Substitutions in a nanobody modelled against nitrogen regulatory protein P-II

The starting design is a 112-residue nanobody (VHH) that lies across a helical face of nitrogen regulatory protein P-II and an adjoining loop. All structures and binding effects described here come from computation, and none was measured.

Target: MRKIEAIIKPFKLDEVKEALHELGLQGITVIEAKGFGRQKGHTELYRGAEYIVDFLPKMKIEVVCPASLVERAVEAISAAARTGRIGDGKIFILPVEDVVRIRTGERGEDAI

Starting design: EVQLVESGGGLVQAGGSLRLSCVASGITIDDRSLAWYRQPPGNERDWVATIFRSLTYYADSVKGRFTVSRDNAKNTLYLQMNSLEPEDTATYYCWDFRSDIWGQGTLVTVSS

Numbering is sequential along each chain and follows no antibody scheme. The binder's CDR1 meets the target through D31, which forms a salt bridge with target R72, and S33, whose backbone hydrogen-bonds to target E75. In CDR2, F52 rests against target L23, E75 and A76, while R53, S54, L55 and Y57 run along the helix spanning target E15 to L23. In CDR3, F97 covers target V74, E75 and S78, and R98 pairs with target E71 and E75. Framework W47 lies on the target loop R82 to G84, and binder T50 hydrogen-bonds to R82. Each step alters the binder and is compared with the working design, the best one up to that point.

Step 1. R53->Y + Y57->R greatly reduces predicted binding, and the variant has no reliable pose. In the starting design, R53 touches target L23 and the Y57 ring lies over target E15, A79 and A80. Arginine could in principle pair with E15, but it is probably a poorer cover for the alanines than a flat ring.

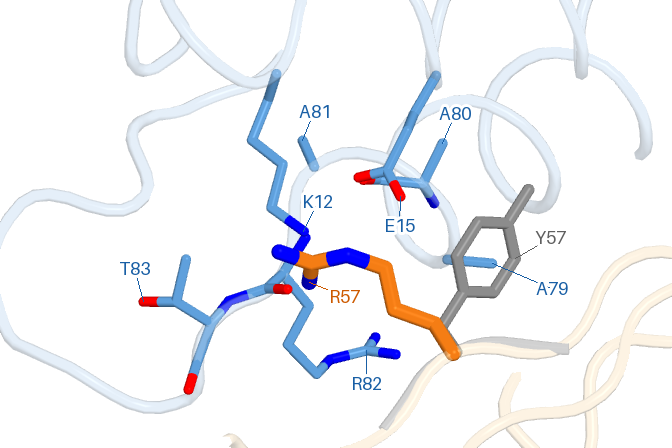
Y57->R is overlaid on the earlier pose near target E15, A79 and A80, with the old side chain gray, the new one orange and target residues blue. Dashes in these pictures mark polar contacts in a single prediction; a bond that most other predictions lack is treated as absent in the text.

Step 2. D31->N + S33->L is computed to be strongly unfavorable, with no dependable placement on the target. Asparagine keeps the size of D31 but lacks the charge for its salt bridge with target R72. Leucine may also crowd the spot where the S33 backbone approaches target E75.

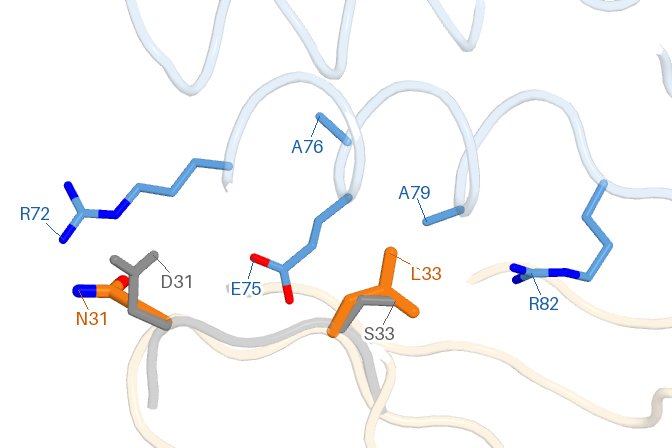
D31->N and S33->L are overlaid on the earlier pose beside target R72 and E75.

Step 3. With D31->R + S33->A, predicted binding is sharply reduced and the pose becomes uncertain. Alanine is small and could keep the backbone hydrogen bond to target E75. The likelier problem is arginine at 31, which puts a positive charge where aspartate pairs with target R72.

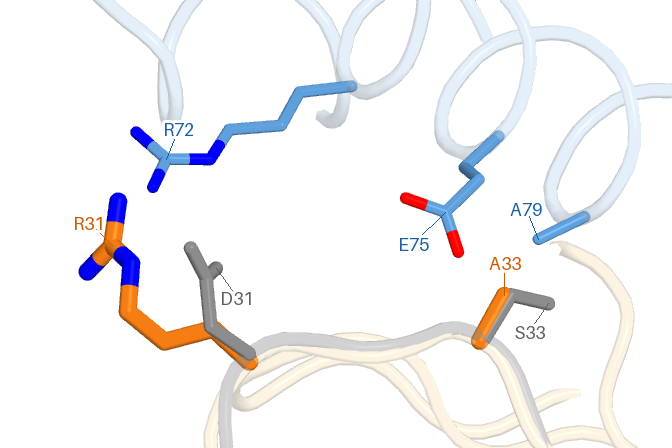
D31->R and S33->A appear on the earlier pose with target R72, E75 and A79.

Step 4. F52->I + Y57->E leaves predicted binding much reduced, without a well-defined complex. Both CDR2 rings are removed together. Isoleucine may be too short to span target L23, E75 and A76 as F52 does, and glutamate at 57 would bring a negative charge toward target E15.

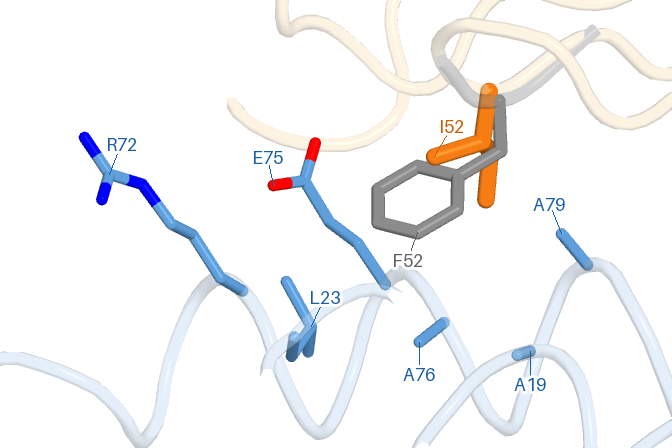
F52->I is placed on the earlier pose among target L23, E75 and A76.

Step 5. S54->K + F97->M improves predicted binding, and the variant becomes the working design. S54 hydrogen-bonds to target E22, whereas K54 lies against that residue, plausibly helped by the opposite charge, although no salt bridge is seen. M97 keeps the contacts of F97 with target E75 and S78 and gives up V74, and its flexible chain may fit this helix surface more easily. Binder R53 also shifts from target L23 to E22. The gain cannot be assigned to either substitution alone.

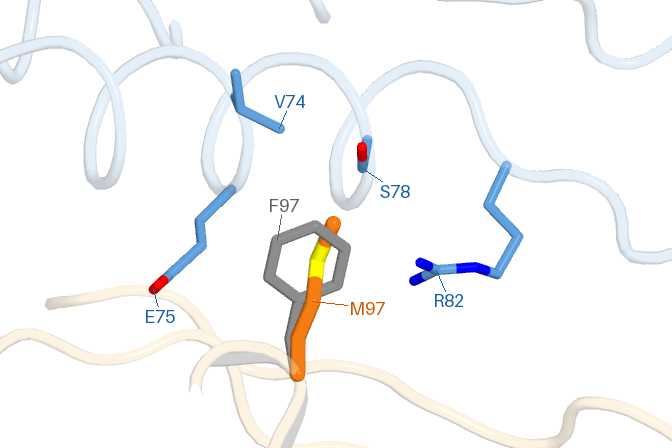
F97->M is shown beside target V74, E75 and S78.

Step 6. S33->P + K54->S is computed to be highly unfavorable, and no trustworthy pose emerges. Proline has no backbone NH to donate, so it would probably break the hydrogen bond to target E75. Serine at 54 removes the lysine from target E22, but it is compatible with a pose in the starting design, which makes proline the stronger suspect.

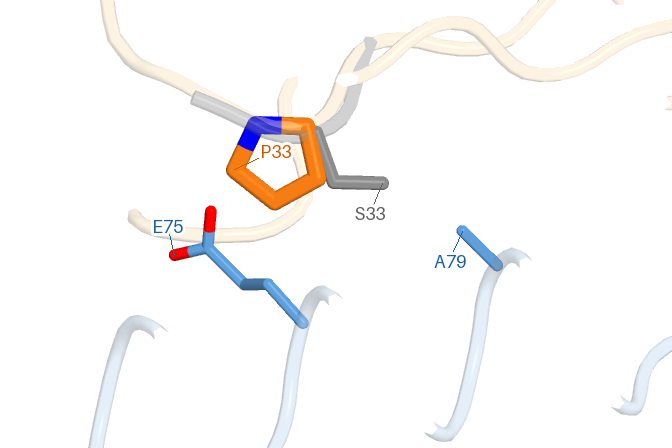
S33->P is superimposed on the earlier pose near target E75 and A79.

Step 7. After R32->H + F52->V, predicted binding is greatly reduced and the binder cannot be placed with confidence. R32 only grazes target E75, though its charge may suit this acidic neighborhood. Valine is much smaller than F52 and would probably leave a gap between target L23 and A76.

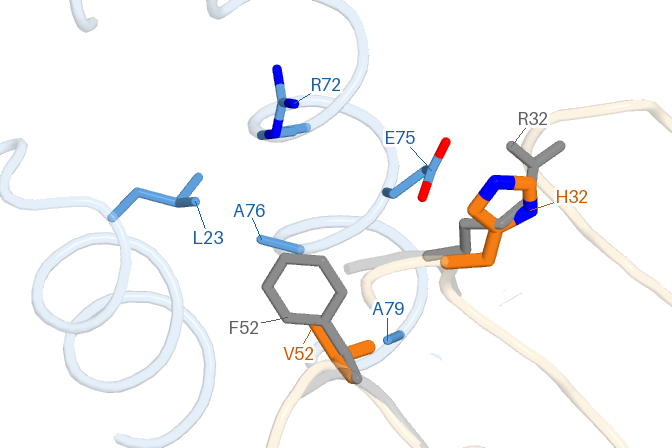
R32->H and F52->V are drawn on the earlier pose with target L23, E75 and A76.

Step 8. D31->W + F52->L also reduces predicted binding by a wide margin, leaving the pose unresolved. Tryptophan could stack against target R72 but cannot replace the salt bridge of D31. Leucine keeps position 52 hydrophobic, yet lacks the broad face that phenylalanine presents to target L23 and A76.

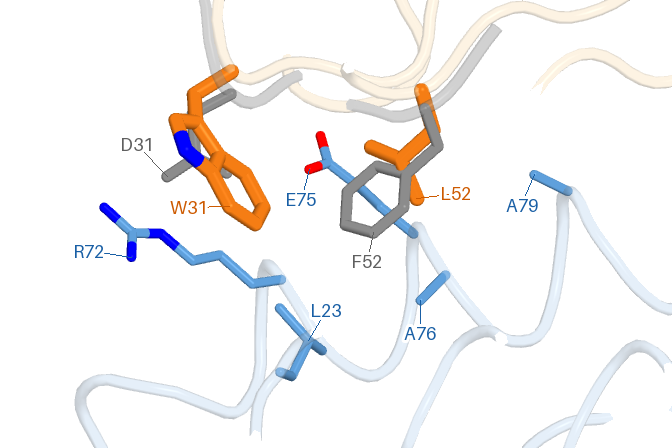
D31->W and F52->L are shown with target L23, R72, E75 and A76.

Step 9. Y57->H + R98->Y is computed to be very unfavorable, with no settled binding mode. Histidine offers a smaller, more polar ring to target A79 and A80. Tyrosine at 98 removes the positive charge that sits near target R72, but also the salt bridge with target E75, which may matter more.

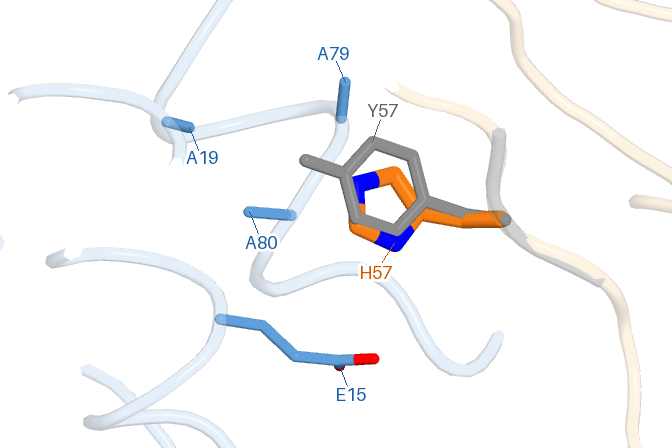
Y57->H is overlaid on the earlier pose next to target E15, A79 and A80.

Step 10. With D31->Y + F52->Y, predicted binding is heavily reduced and no reliable pose is found. Position 31 again loses its charge pairing with target R72. Position 52 keeps its ring but gains a hydroxyl, which may be hard to accommodate near target L23 and A76. The accompanying loss of D31 prevents a separate verdict on that hydroxyl.

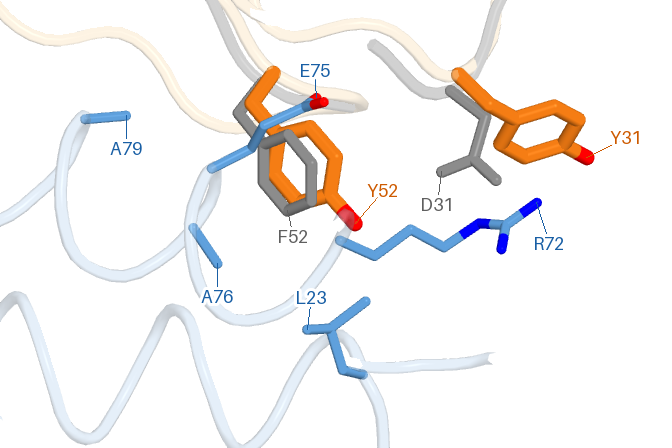
D31->Y and F52->Y appear on the earlier pose among target L23, R72 and A76.

Step 11. R32->H + M97->F greatly reduces predicted binding, and the complex is poorly defined. Phenylalanine restores the starting residue over target E75 and S78, while histidine replaces an arginine at the very edge of the interface. These contacts do not explain so large an effect. R32 may help shape CDR1, or M97 may matter more than its contacts suggest.

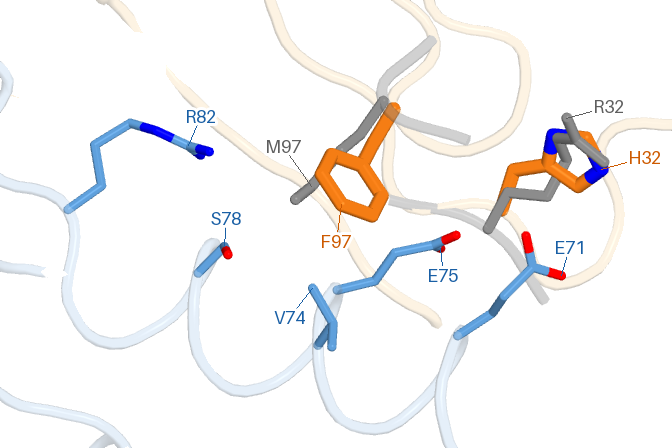
R32->H and M97->F are laid onto the earlier pose near target V74, E75 and S78.

Step 12. K54->Y + L55->Y is computed to be strongly unfavorable and yields no credible pose. In the working design, K54 meets target E22 and L55 covers target E18, A19 and E22. The variant withdraws a positive charge from this acidic stretch, and the adjacent tyrosines may be difficult to fit against it.

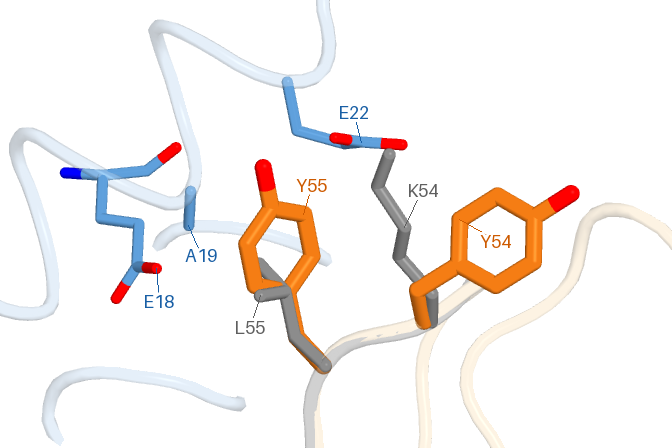
K54->Y and L55->Y are overlaid on the earlier pose facing target E18, A19 and E22.

Step 13. For S33->D + M97->F, predicted binding is much reduced, although a pose is obtained. D33 loses the backbone hydrogen bond to target E75 and instead touches target A79 and forms a salt bridge with R82. F97 meets target E75 and S78, as methionine does. Binder D46 gains a salt bridge with target R85, and binder W95 reaches target R82. However, D31 no longer rests on target R72, F52 leaves target L23, and R53 loses a hydrogen bond to the backbone of target E22. The binder appears to shift toward the loop, and the new salt bridges do not make up for the lost helix contacts.

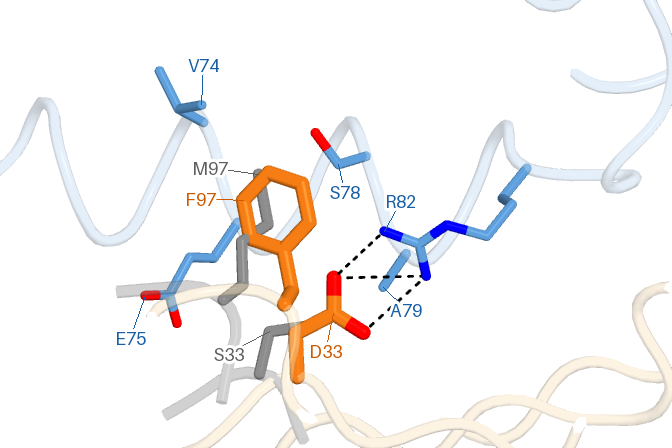
S33->D and M97->F are shown with target E75, S78, A79 and R82.

Step 14. F52->I + R53->Y markedly reduces predicted binding. I52 still touches target E75 and A76 but does not reach L23. Y53 takes up contact with L23 and abandons the hold of arginine on target E22. In CDR1, D31 loses its packing against target R72 and S33 its hydrogen bond to target E75, which suggests that this part of CDR2 helps seat the neighboring loop.

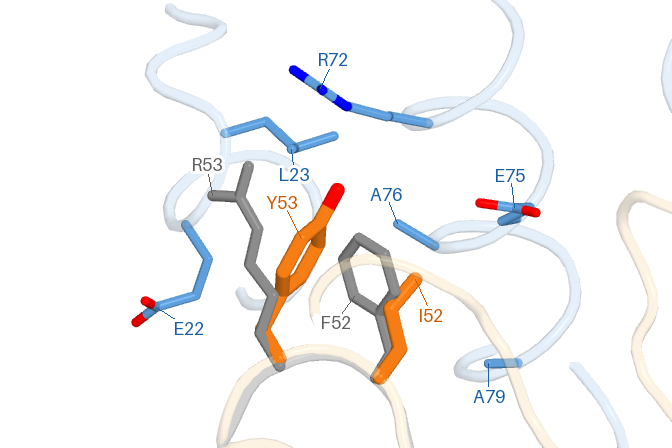
F52->I and R53->Y are shown near target E22, L23, E75 and A76.

Step 15. L55->F + R98->H is computed to be highly unfavorable, and the placement of the binder is uncertain. Phenylalanine enlarges the side chain facing target E18, A19 and E22. Histidine is shorter than arginine and mostly neutral, so it is unlikely to maintain the salt bridge of R98 with target E75 or its reach to E71.

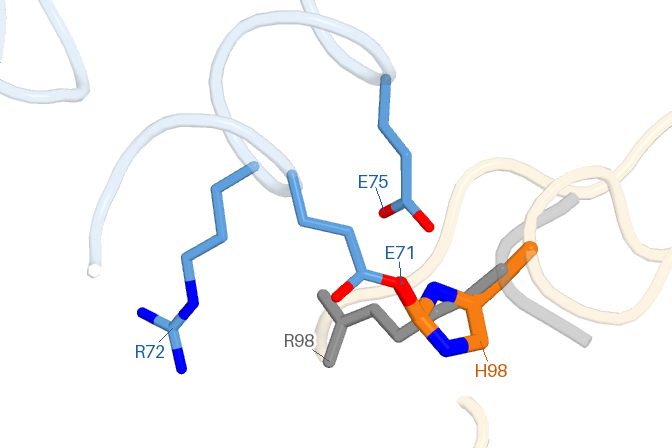
R98->H is shown beside target E71, R72 and E75.

Step 16. With R53->D + R98->D, predicted binding is steeply reduced and no dependable pose remains. Both arginines lie near target R72, so reversing their charge might relieve some repulsion. Their direct partners are acidic, however: target E22 for R53, and target E71 and E75 for R98. Aspartates would probably be repelled at both sites.

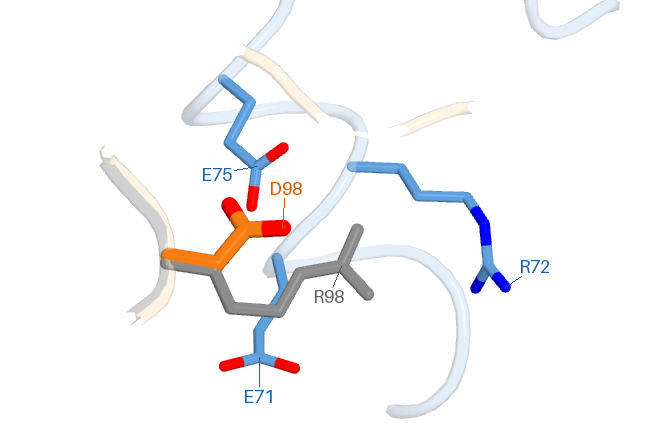
R98->D is placed on the earlier pose with target E71, R72 and E75.

Step 17. R32->Y + L55->F greatly reduces predicted binding. Y32 only brushes target E75, as arginine does, and F55 keeps the contacts of leucine with target E18, A19 and E22. The visible loss is the backbone hydrogen bond from binder S33 to target E75. Replacing the adjacent R32 may disturb CDR1, which would also fit steps 7 and 11.

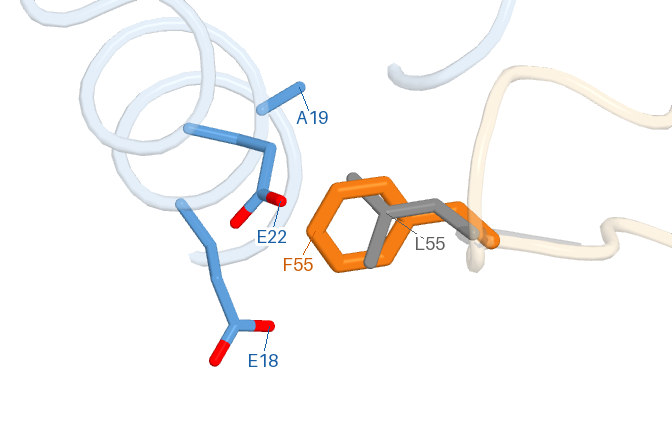
L55->F is shown against target E18, A19 and E22.

Step 18. S33->P + M97->F is computed to be very unfavorable, again without a well-supported pose. Both positions contact target E75 in the working design. As in step 6, proline probably removes the backbone hydrogen bond, and here the methionine over target E75 and S78 is lost as well.

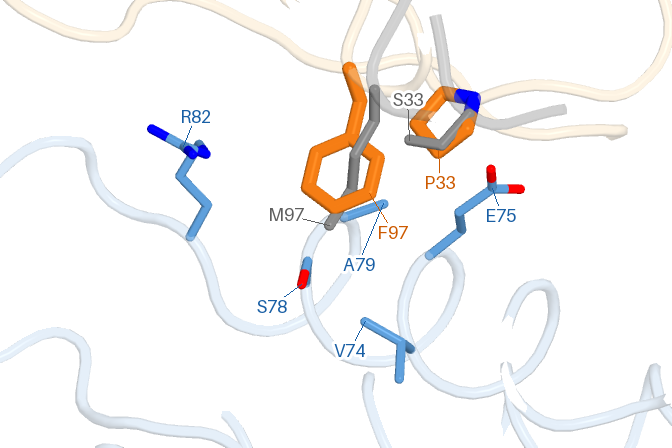
S33->P and M97->F are shown near target E75, S78 and A79.

Step 19. With L55->F + D100->N, predicted binding is improved, and both substitutions enter the working design. F55 covers the same target residues as leucine, E18, A19 and E22, with a broader surface. Neither residue at 100 makes lasting contact with the target, but removing a negative charge may suit this glutamate-rich face. Binder R53 trades its hydrogen bond to the backbone of target E22 for a salt bridge with the side chain, and regains target L23. Binder D96 comes near the like charge of target E75. The contributions of F55 and N100 cannot be separated, but the result suggests that the losses in steps 15 and 17 owe more to the changes at R98 and R32.

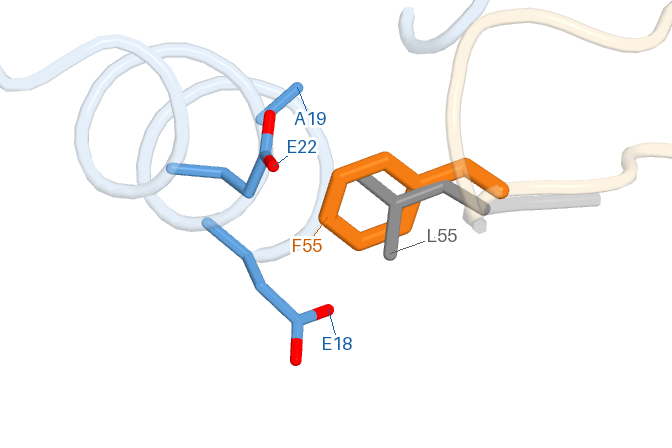
L55->F is drawn with target E18, A19 and E22.

The best design overall is that of step 19, carrying S54->K + L55->F + F97->M + D100->N. Its predicted binding is greatly improved over the start, and its interface is modelled with confidence.

Final design: EVQLVESGGGLVQAGGSLRLSCVASGITIDDRSLAWYRQPPGNERDWVATIFRKFTYYADSVKGRFTVSRDNAKNTLYLQMNSLEPEDTATYYCWDMRSNIWGQGTLVTVSS

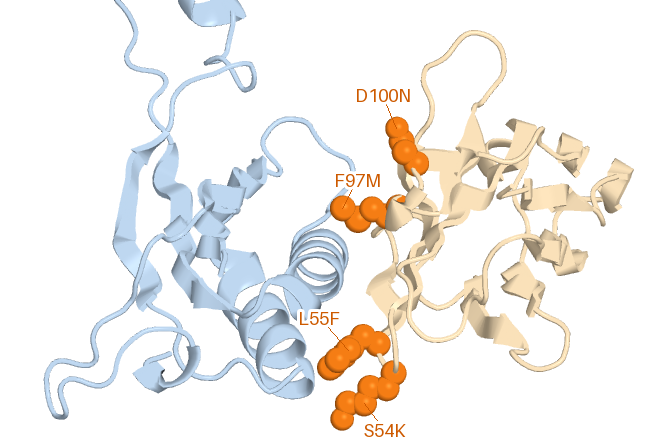
The whole final complex is shown with the target pale blue, the binder pale orange and the side chains that differ from the start as orange spheres.

The predictions favor a binder that places positive charge against the target's glutamates and rings over its small hydrophobic patches. Because every step changes two residues, the preferences at single positions are inferences. Target E75 is central, receiving a backbone hydrogen bond from binder S33, a salt bridge from R98 and contacts from F52 and M97. Target R72 is best met by aspartate at 31, and target E22 by arginine at 53 and lysine at 54. Phenylalanine at 52 spans target L23 and A76, and tyrosine at 57 covers target A79 and A80. Position 55 accepts leucine or phenylalanine over target A19, and methionine at 97 and a neutral residue at 100 accompany the computed gains. Binder W47 and T50 hold the target loop throughout the best designs and are never varied.

The predictions disfavor smaller aliphatic residues at 52, loss of the acid at 31, loss of the tyrosine at 57, and acidic or neutral replacements at 53 and 98. They also favor leaving R32 and S33 intact, since even a residue with little target contact may support the backbone hydrogen bond beside it.